# A nanobody against tropinone reductase I

The starting design is a nanobody (VHH) modelled against tropinone reductase I from Pentapetalae, in a sequence that may cover only one domain. Structures and outcomes here are all computed, with each verdict coming from a predicted interface and none from an experiment.

Target sequence: MAEAKINLGDRWSLKGLTALVTGGSRGIGHAIVEELARSGAVVHTCSRSQRDLHERLLEWESKGLKVTGSVCDLISRDEREKLMETVSSAFDGKLNILVSLAPY

Starting nanobody: QVQLVETGGGLVQAGGSLRLSCAASGNISSIKTMGWFRQAPGKQRELVAAILPDGSTNYADSVKGRFTISRDNTKGSVYLQMNSLKPEDTAVYYCAATVLLSRGIYRGYWGRGTQVTVSS

Folding the sequences together gives this model.
Amino acid sequence: MAEAKINLGDRWSLKGLTALVTGGSRGIGHAIVEELARSGAVVHTCSRSQRDLHERLLEWESKGLKVTGSVCDLISRDEREKLMETVSSAFDGKLNILVSLAPY
Amino acid sequence: QVQLVETGGGLVQAGGSLRLSCAASGNISSIKTMGWFRQAPGKQRELVAAILPDGSTNYADSVKGRFTISRDNTKGSVYLQMNSLKPEDTAVYYCAATVLLSRGIYRGYWGRGTQVTVSS
Repeated sequence: MAEAKINLGDRWSLKGLTALVTGGSRGIGHAIVEELARSGAVVHTCSRSQRDLHERLLEWESKGLKVTGSVCDLISRDEREKLMETVSSAFDGKLNILVSLAPY
Repeated sequence: QVQLVETGGGLVQAGGSLRLSCAASGNISSIKTMGWFRQAPGKQRELVAAILPDGSTNYADSVKGRFTISRDNTKGSVYLQMNSLKPEDTAVYYCAATVLLSRGIYRGYWGRGTQVTVSS
């Protein structure tokens, strides 16, 4: 379930906020990652496909967007737990925005 | 933490060939996927080719069969051999790489670009 999408122009900045978008390499997840990052958030995302993730990370960097990612199979509880530990560590425990998309 | 520098761009006649090189410096062992993007004037940047750590490759449809990506993991270098060049291949070509920052966290890095101009 998506917790929030903030669709902002220059008036509504997410600068200084942190976000996790699960499943951000394709479809609506990809669009949400881009929108949050364009609004100034520091975004972390994940994909079960290393190829898809890495290609997206290169694309986002070419657009000047601050995005990091992890390979994660969201069906696996162990991998979801590791993802949350990674995100907590990366954001110094300060996750502001969570967009949790269903893993199909 | 990683810097990417492209070389090998220039002016070439249509039908000709050119080889681009990209040298990485810094924490080379953390480099994973490498690739090339290009941007023509007035157009969006597009992926040209990517090569994963396992050697598997991905190419844009417009360059398949004409361009070949390769890498030297010990030097942190990636290359783009461009054959049968066309005027529409004229663009700034950018080297790009994904880098492992820590504990399965990846981020993309991008070079400053090199100009390729294909004249008719």

Numbering runs sequentially along each chain, not by an antibody scheme.

The nanobody lies across a target helix and the strand beside it. On the helix, target H54 meets binder K32, T33, T98 and Y106, while target L58 rests against binder F37, A96 and T98. CDR2 approaches target R51 and E55. In CDR3, Y106 pairs backbone to backbone with target G69, I105 covers target H44, T68 and T86, and R107 forms a salt bridge with target E61.

## 1. A96->S and G108->Q

The predicted effect of these CDR3 replacements is strongly negative, and the starting design remains the current lead. Binder A96 touches target L58, and G108 lies close to target L57, L58 and E61. The variant finds no reliable placement. A hydroxyl beside leucine may be unwelcome, or glutamine may not fit where glycine does.

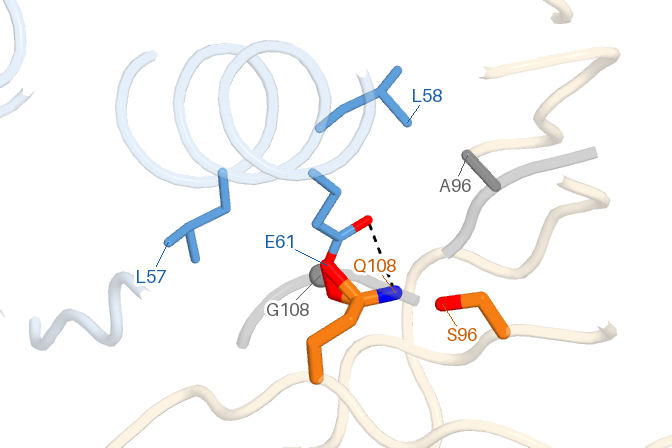
G108->Q and A96->S near target L57, L58 and E61, with old side chains gray, new ones orange and target residues blue. Throughout, dashed lines are the polar contacts of just the one model drawn; only those that persist from model to model count as bonds in the text.

## 2. R103->S and Y106->R

The modelled interface improves, and this variant becomes the current lead. Binder position 103 only grazes the target before and after. At 106, tyrosine leans on target H54, whereas arginine hydrogen-bonds to Q50 and H54 and reaches V71, keeping the backbone pairing with G69. Binder I105 loses touch with target T86. Arginine's long stem and polar tip plausibly explain the gain, although S103 may contribute.

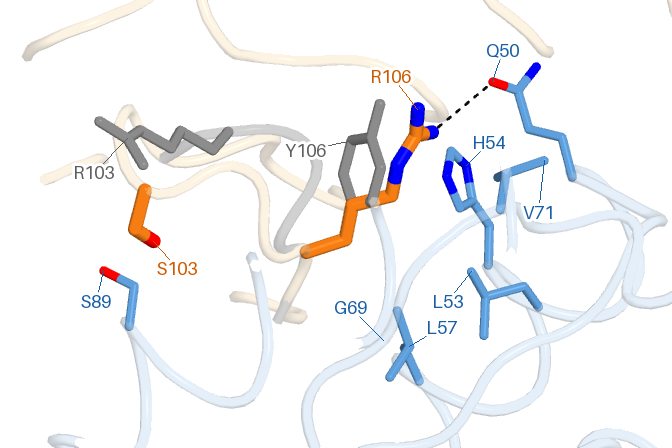
Y106->R and R103->S with target Q50, H54, G69, V71 and S89.

## 3. T98->E and R106->M

This variant is much less likely to bind, by the model, and is set aside. In the current lead, binder T98 sits against target H54 and L58, and both it and R106 hydrogen-bond to H54. No dependable complex emerges after the change. Glutamate probably brings charge into a snug, partly nonpolar site, and methionine cannot reproduce arginine's side-chain hydrogen bonds.

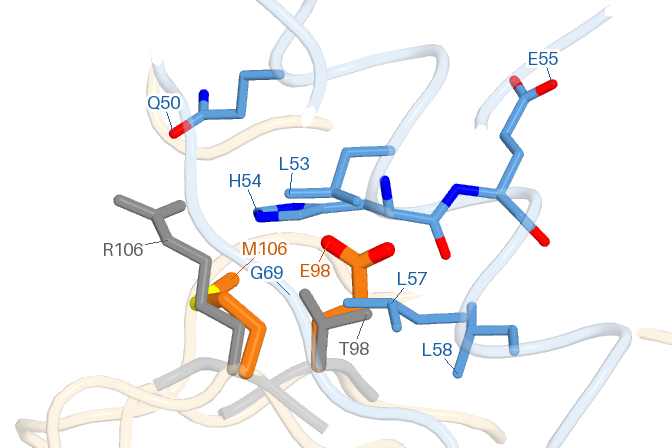
R106->M and T98->E, laid onto the earlier pose, near target Q50, H54 and L58.

## 4. T98->V and G104->D

The pair is predicted to be advantageous and is carried forward. Valine, shaped much like threonine, keeps binder position 98 against target H54 and L58 while giving up the hydrogen bond. G104 only brushes the target in the preceding lead, but D104 contacts K82 and T86, hydrogen-bonds to T86 and bonds through the backbone with S70. Binder I105 regains target T86. Either a better nonpolar match at 98 or an acid near the target's lysine could account for the gain.

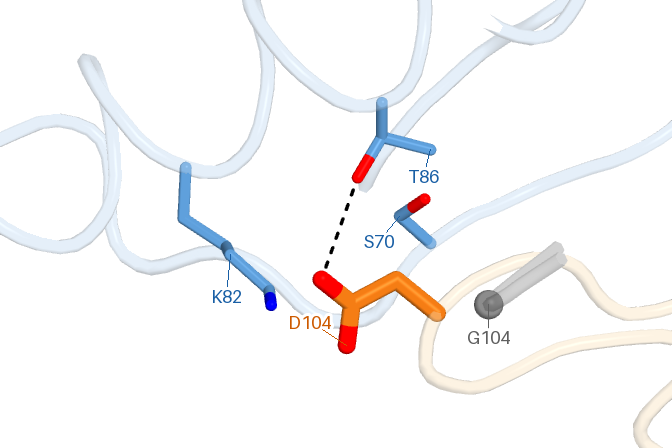
G104->D beside target S70, K82 and T86.

## 5. V98->S and R106->S

A far weaker binder is expected, so the current lead stands. Binder V98 and R106 both lie against target H54, and also reach L58 and V71 respectively. With two serines the model cannot settle on a binding mode, perhaps because too little side chain remains to enclose the histidine.

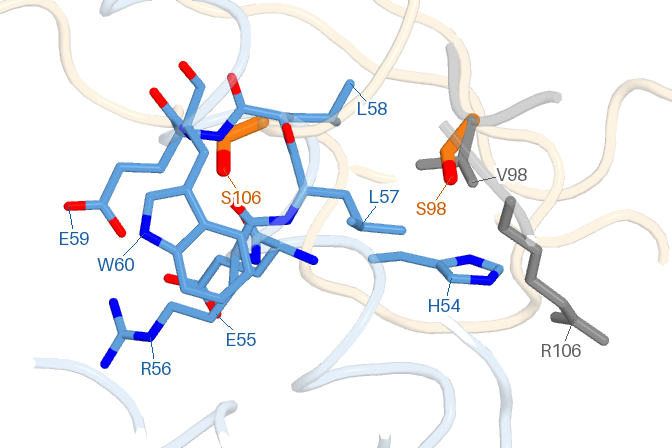
R106->S and V98->S, laid onto the earlier pose, near target H54, L57 and L58.

## 6. R107->K and G108->M

The modelled interface deteriorates sharply, and neither replacement is kept. Binder R107 supplies the salt bridge to target E61, next to the lightly contacting G108. The variant has no trustworthy docking position. Since lysine preserves the charge, methionine's bulk against the target helix is a reasonable suspect, though arginine's geometry may also matter.

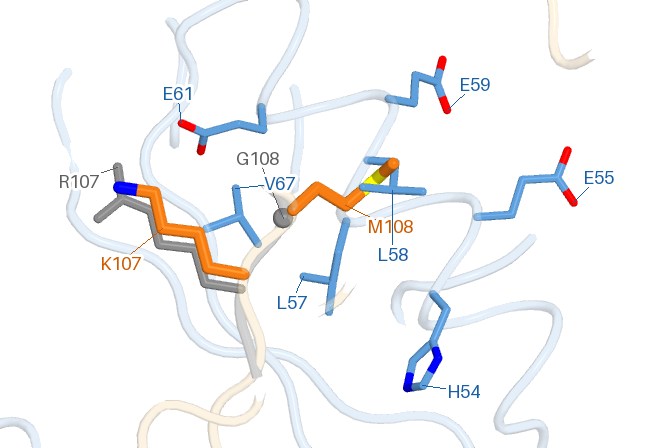
R107->K and G108->M, laid onto the earlier pose, near target L57, L58 and E61.

## 7. A97->D and G108->L

These replacements are predicted to be highly damaging and are dropped. Binder A97 and G108 both skim target L58, and the variant's placement is uncertain. Aspartate could bury a charge or disturb the base of CDR3, while leucine could crowd the helix. Light contact need not mean spare room.

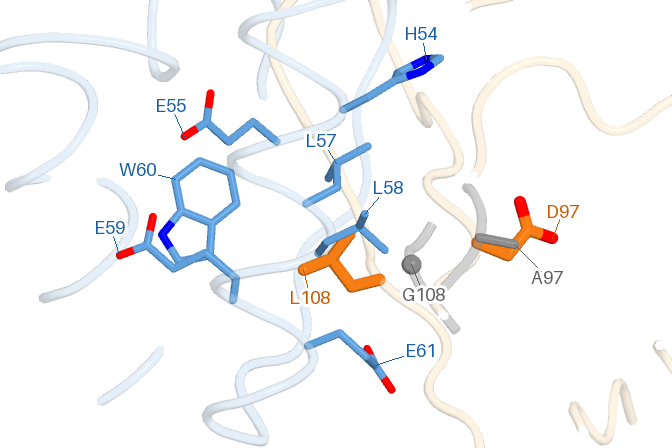
G108->L and A97->D, laid onto the earlier pose, near target L57, L58 and E61.

## 8. L52->Y and L101->I

The predicted effect is positive, making this the current lead. In CDR2, tyrosine lies against target R51 as leucine did, while binder P53 gains contact with target Q50 and binder S56 hydrogen-bonds to R51. In CDR3, I101 makes a faint new contact with target T68, and R106 loses its bond to target Q50. An aromatic ring suits arginine's flat, charged end, so Y52 may seat CDR2 better, but the two replacements are not separated here.

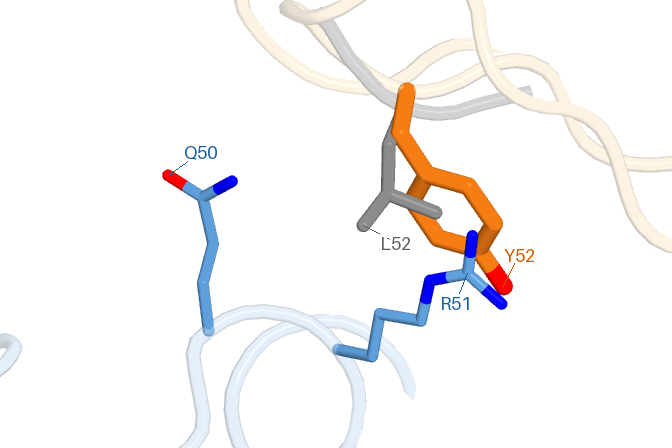
L52->Y beside target Q50 and R51.

## 9. D104->Y and R106->W

By the model, this variant is far less likely to bind, and it is not retained. Binder Y104 spreads over target S70, V71, K82, L83 and T86, more surface than aspartate covers. W106 keeps the pairing with target G69 but loses arginine's hydrogen bond to H54 and its contact with V71. Binder P53 and I105 slip off target Q50 and A90 respectively. The added aromatic surface apparently cannot offset the lost polar partners or a shifted fit.

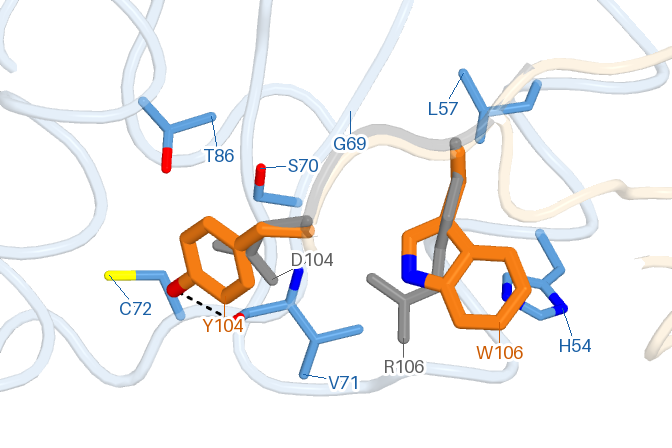
R106->W and D104->Y with target H54, G69, S70, V71 and T86.

## 10. R106->S and G108->L

The predicted effect is severely negative, leaving the current lead in place. Binder S106 retains only the backbone pairing with target G69, abandoning H54 and V71. L108 presses against target L58 and E61, while binder R107 loses its salt bridge and W110 its hydrogen bond to the L58 backbone. The leucine may wedge its neighbours away, compounding the loss of arginine.

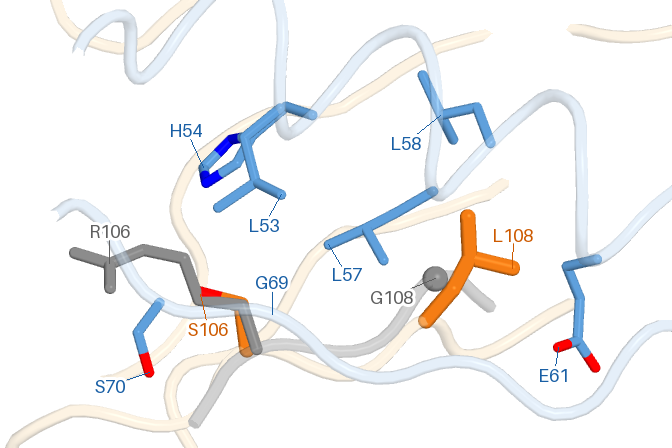
R106->S and G108->L with target H54, L58, E61 and G69.

## 11. T33->S and I105->L

Both replacements together are predicted to be tolerated, without displacing the current lead. In CDR1, S33 keeps threonine's hydrogen bond to target H54 with less surface contact. Binder L105 still covers target H44, T68 and A90, though no longer T86. Binder R106 regains a bond to target Q50 while lying less closely against H54. Preserving the hydroxyl at 33 and the aliphatic group at 105 seems sufficient.

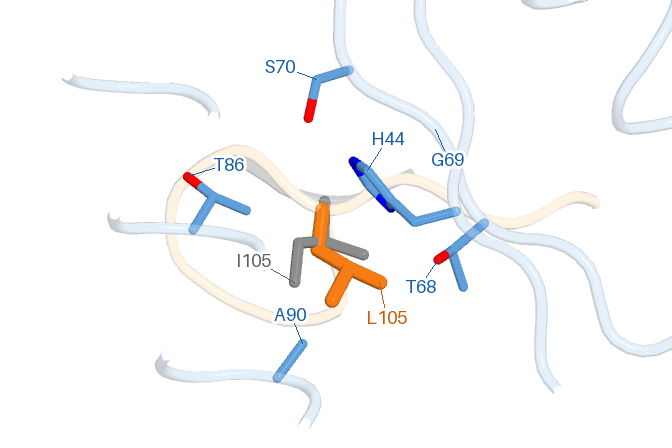
I105->L among target H44, T68, T86 and A90.

## 12. V98->Q and G108->K

This variant is expected to be a much weaker binder and is discarded. Binder V98 and G108 both border target L58, and with longer, polar side chains there, no convincing complex forms. Lysine might in principle pair with target E61, but crowding beside the helix probably outweighs any such attraction.

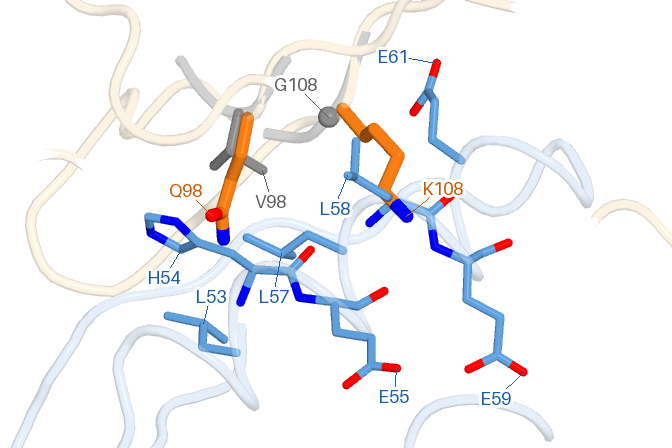
V98->Q and G108->K, laid onto the earlier pose, near target H54, L58 and E61.

## 13. D104->S and G108->S

The modelled interface deteriorates, and the current lead is unchanged. Binder S104 hydrogen-bonds to target T86 but gives up aspartate's contact with K82. S108 bonds to the backbone of target L57 and meets L58 and E61, yet the R107 salt bridge and the contact of binder A96 with L58 disappear. Even a small side chain at 108 may displace its neighbours, although the missing acid at 104 could share the blame.

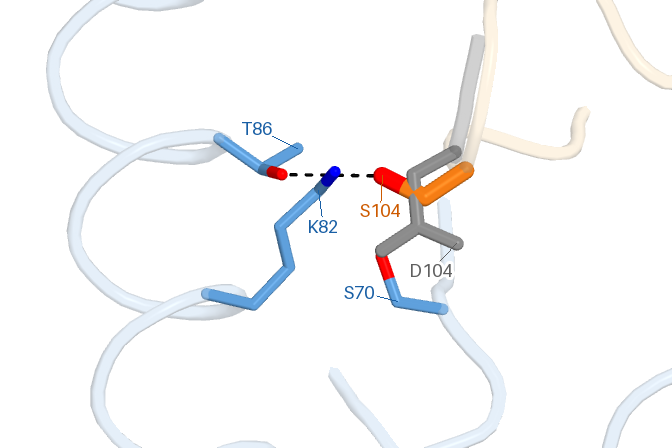
D104->S beside target S70, K82 and T86.

## 14. K32->T and P53->S

The predicted effect is neutral, so the current lead is kept. Binder position 32 only brushes target H54, whether as lysine or threonine. In CDR2, S53 loses proline's contact with target Q50, and binder I105 separates from target A90. These contacts appear dispensable.

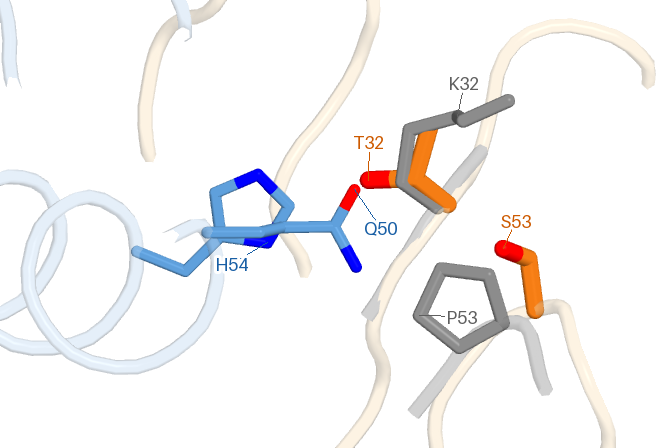
P53->S and K32->T near target Q50 and H54.

## 15. T57->Y and I101->L

The modelled interface is essentially unchanged, and the variant is not adopted. Binder position 57 stays at the fringe of target R51, and restoring leucine at 101 removes only the faint contact with target T68. This suggests that Y52 supplies most of the gain in variant 8, unless Y57 masks a loss.

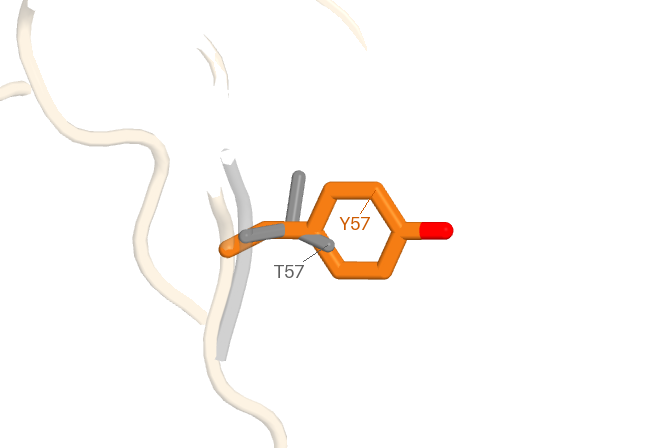
T57->Y, with no target residue close enough to be drawn.

## 16. Y52->L and R106->Y

Restoring these two starting residues is predicted to be very damaging, and the current lead stays. Binder L52 still meets target R51, but P53 leaves target Q50. Y106 keeps its contact with target H54 and pairing with G69, yet lacks arginine's side-chain hydrogen bond and reach to V71. The result supports Y52 and R106 as a pair without dividing the credit.

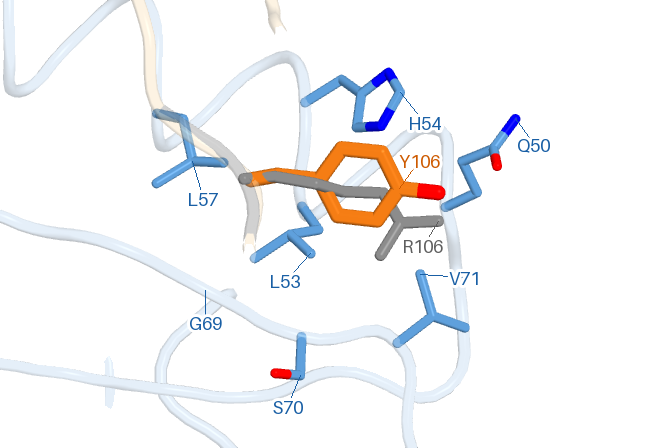
R106->Y with target Q50, H54, G69 and V71.

## The resulting design

Variant 8 is the best overall, carrying L52->Y, T98->V, L101->I, R103->S, G104->D and Y106->R. Its interface is modelled with confidence, and it is expected to be a much stronger binder than the start.

Final nanobody: QVQLVETGGGLVQAGGSLRLSCAASGNISSIKTMGWFRQAPGKQRELVAAIYPDGSTNYADSVKGRFTISRDNTKGSVYLQMNSLKPEDTAVYYCAAVVLISSDIRRGYWGRGTQVTVSS

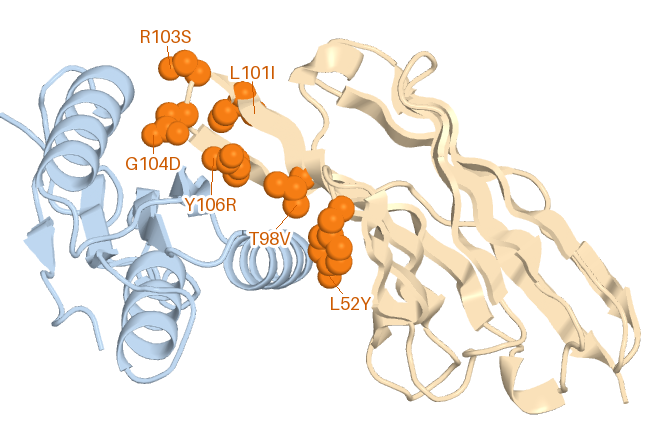
The whole final complex, with the target pale blue, the binder pale orange and side chains that differ from the start as orange spheres.

## What this target wants

The predictions favor a binder that encloses target H54 and L58 while pairing CDR3 with the strand at G69. Around H54, they favor a hydroxyl at binder 33, a compact branched side chain such as valine at 98, and arginine at 106. Binder F37, A96 and W110 provide nonpolar cover for L58. Farther out, the preferred arrangement has tyrosine at 52 against target R51, aspartate at 104 near K82, isoleucine or leucine at 105 over H44 and T68, and arginine at 107 facing E61. Binder positions 32, 53, 57 and 101 appear permissive.

Because replacements come in pairs, individual preferences remain inferences. The most consistent warnings are against replacing binder G108 or R106, since every variant that does so fares worse in the model. The predictions also disfavor serine or long polar side chains at 98, and added bulk that gains contact at the expense of existing hydrogen bonds and the E61 salt bridge.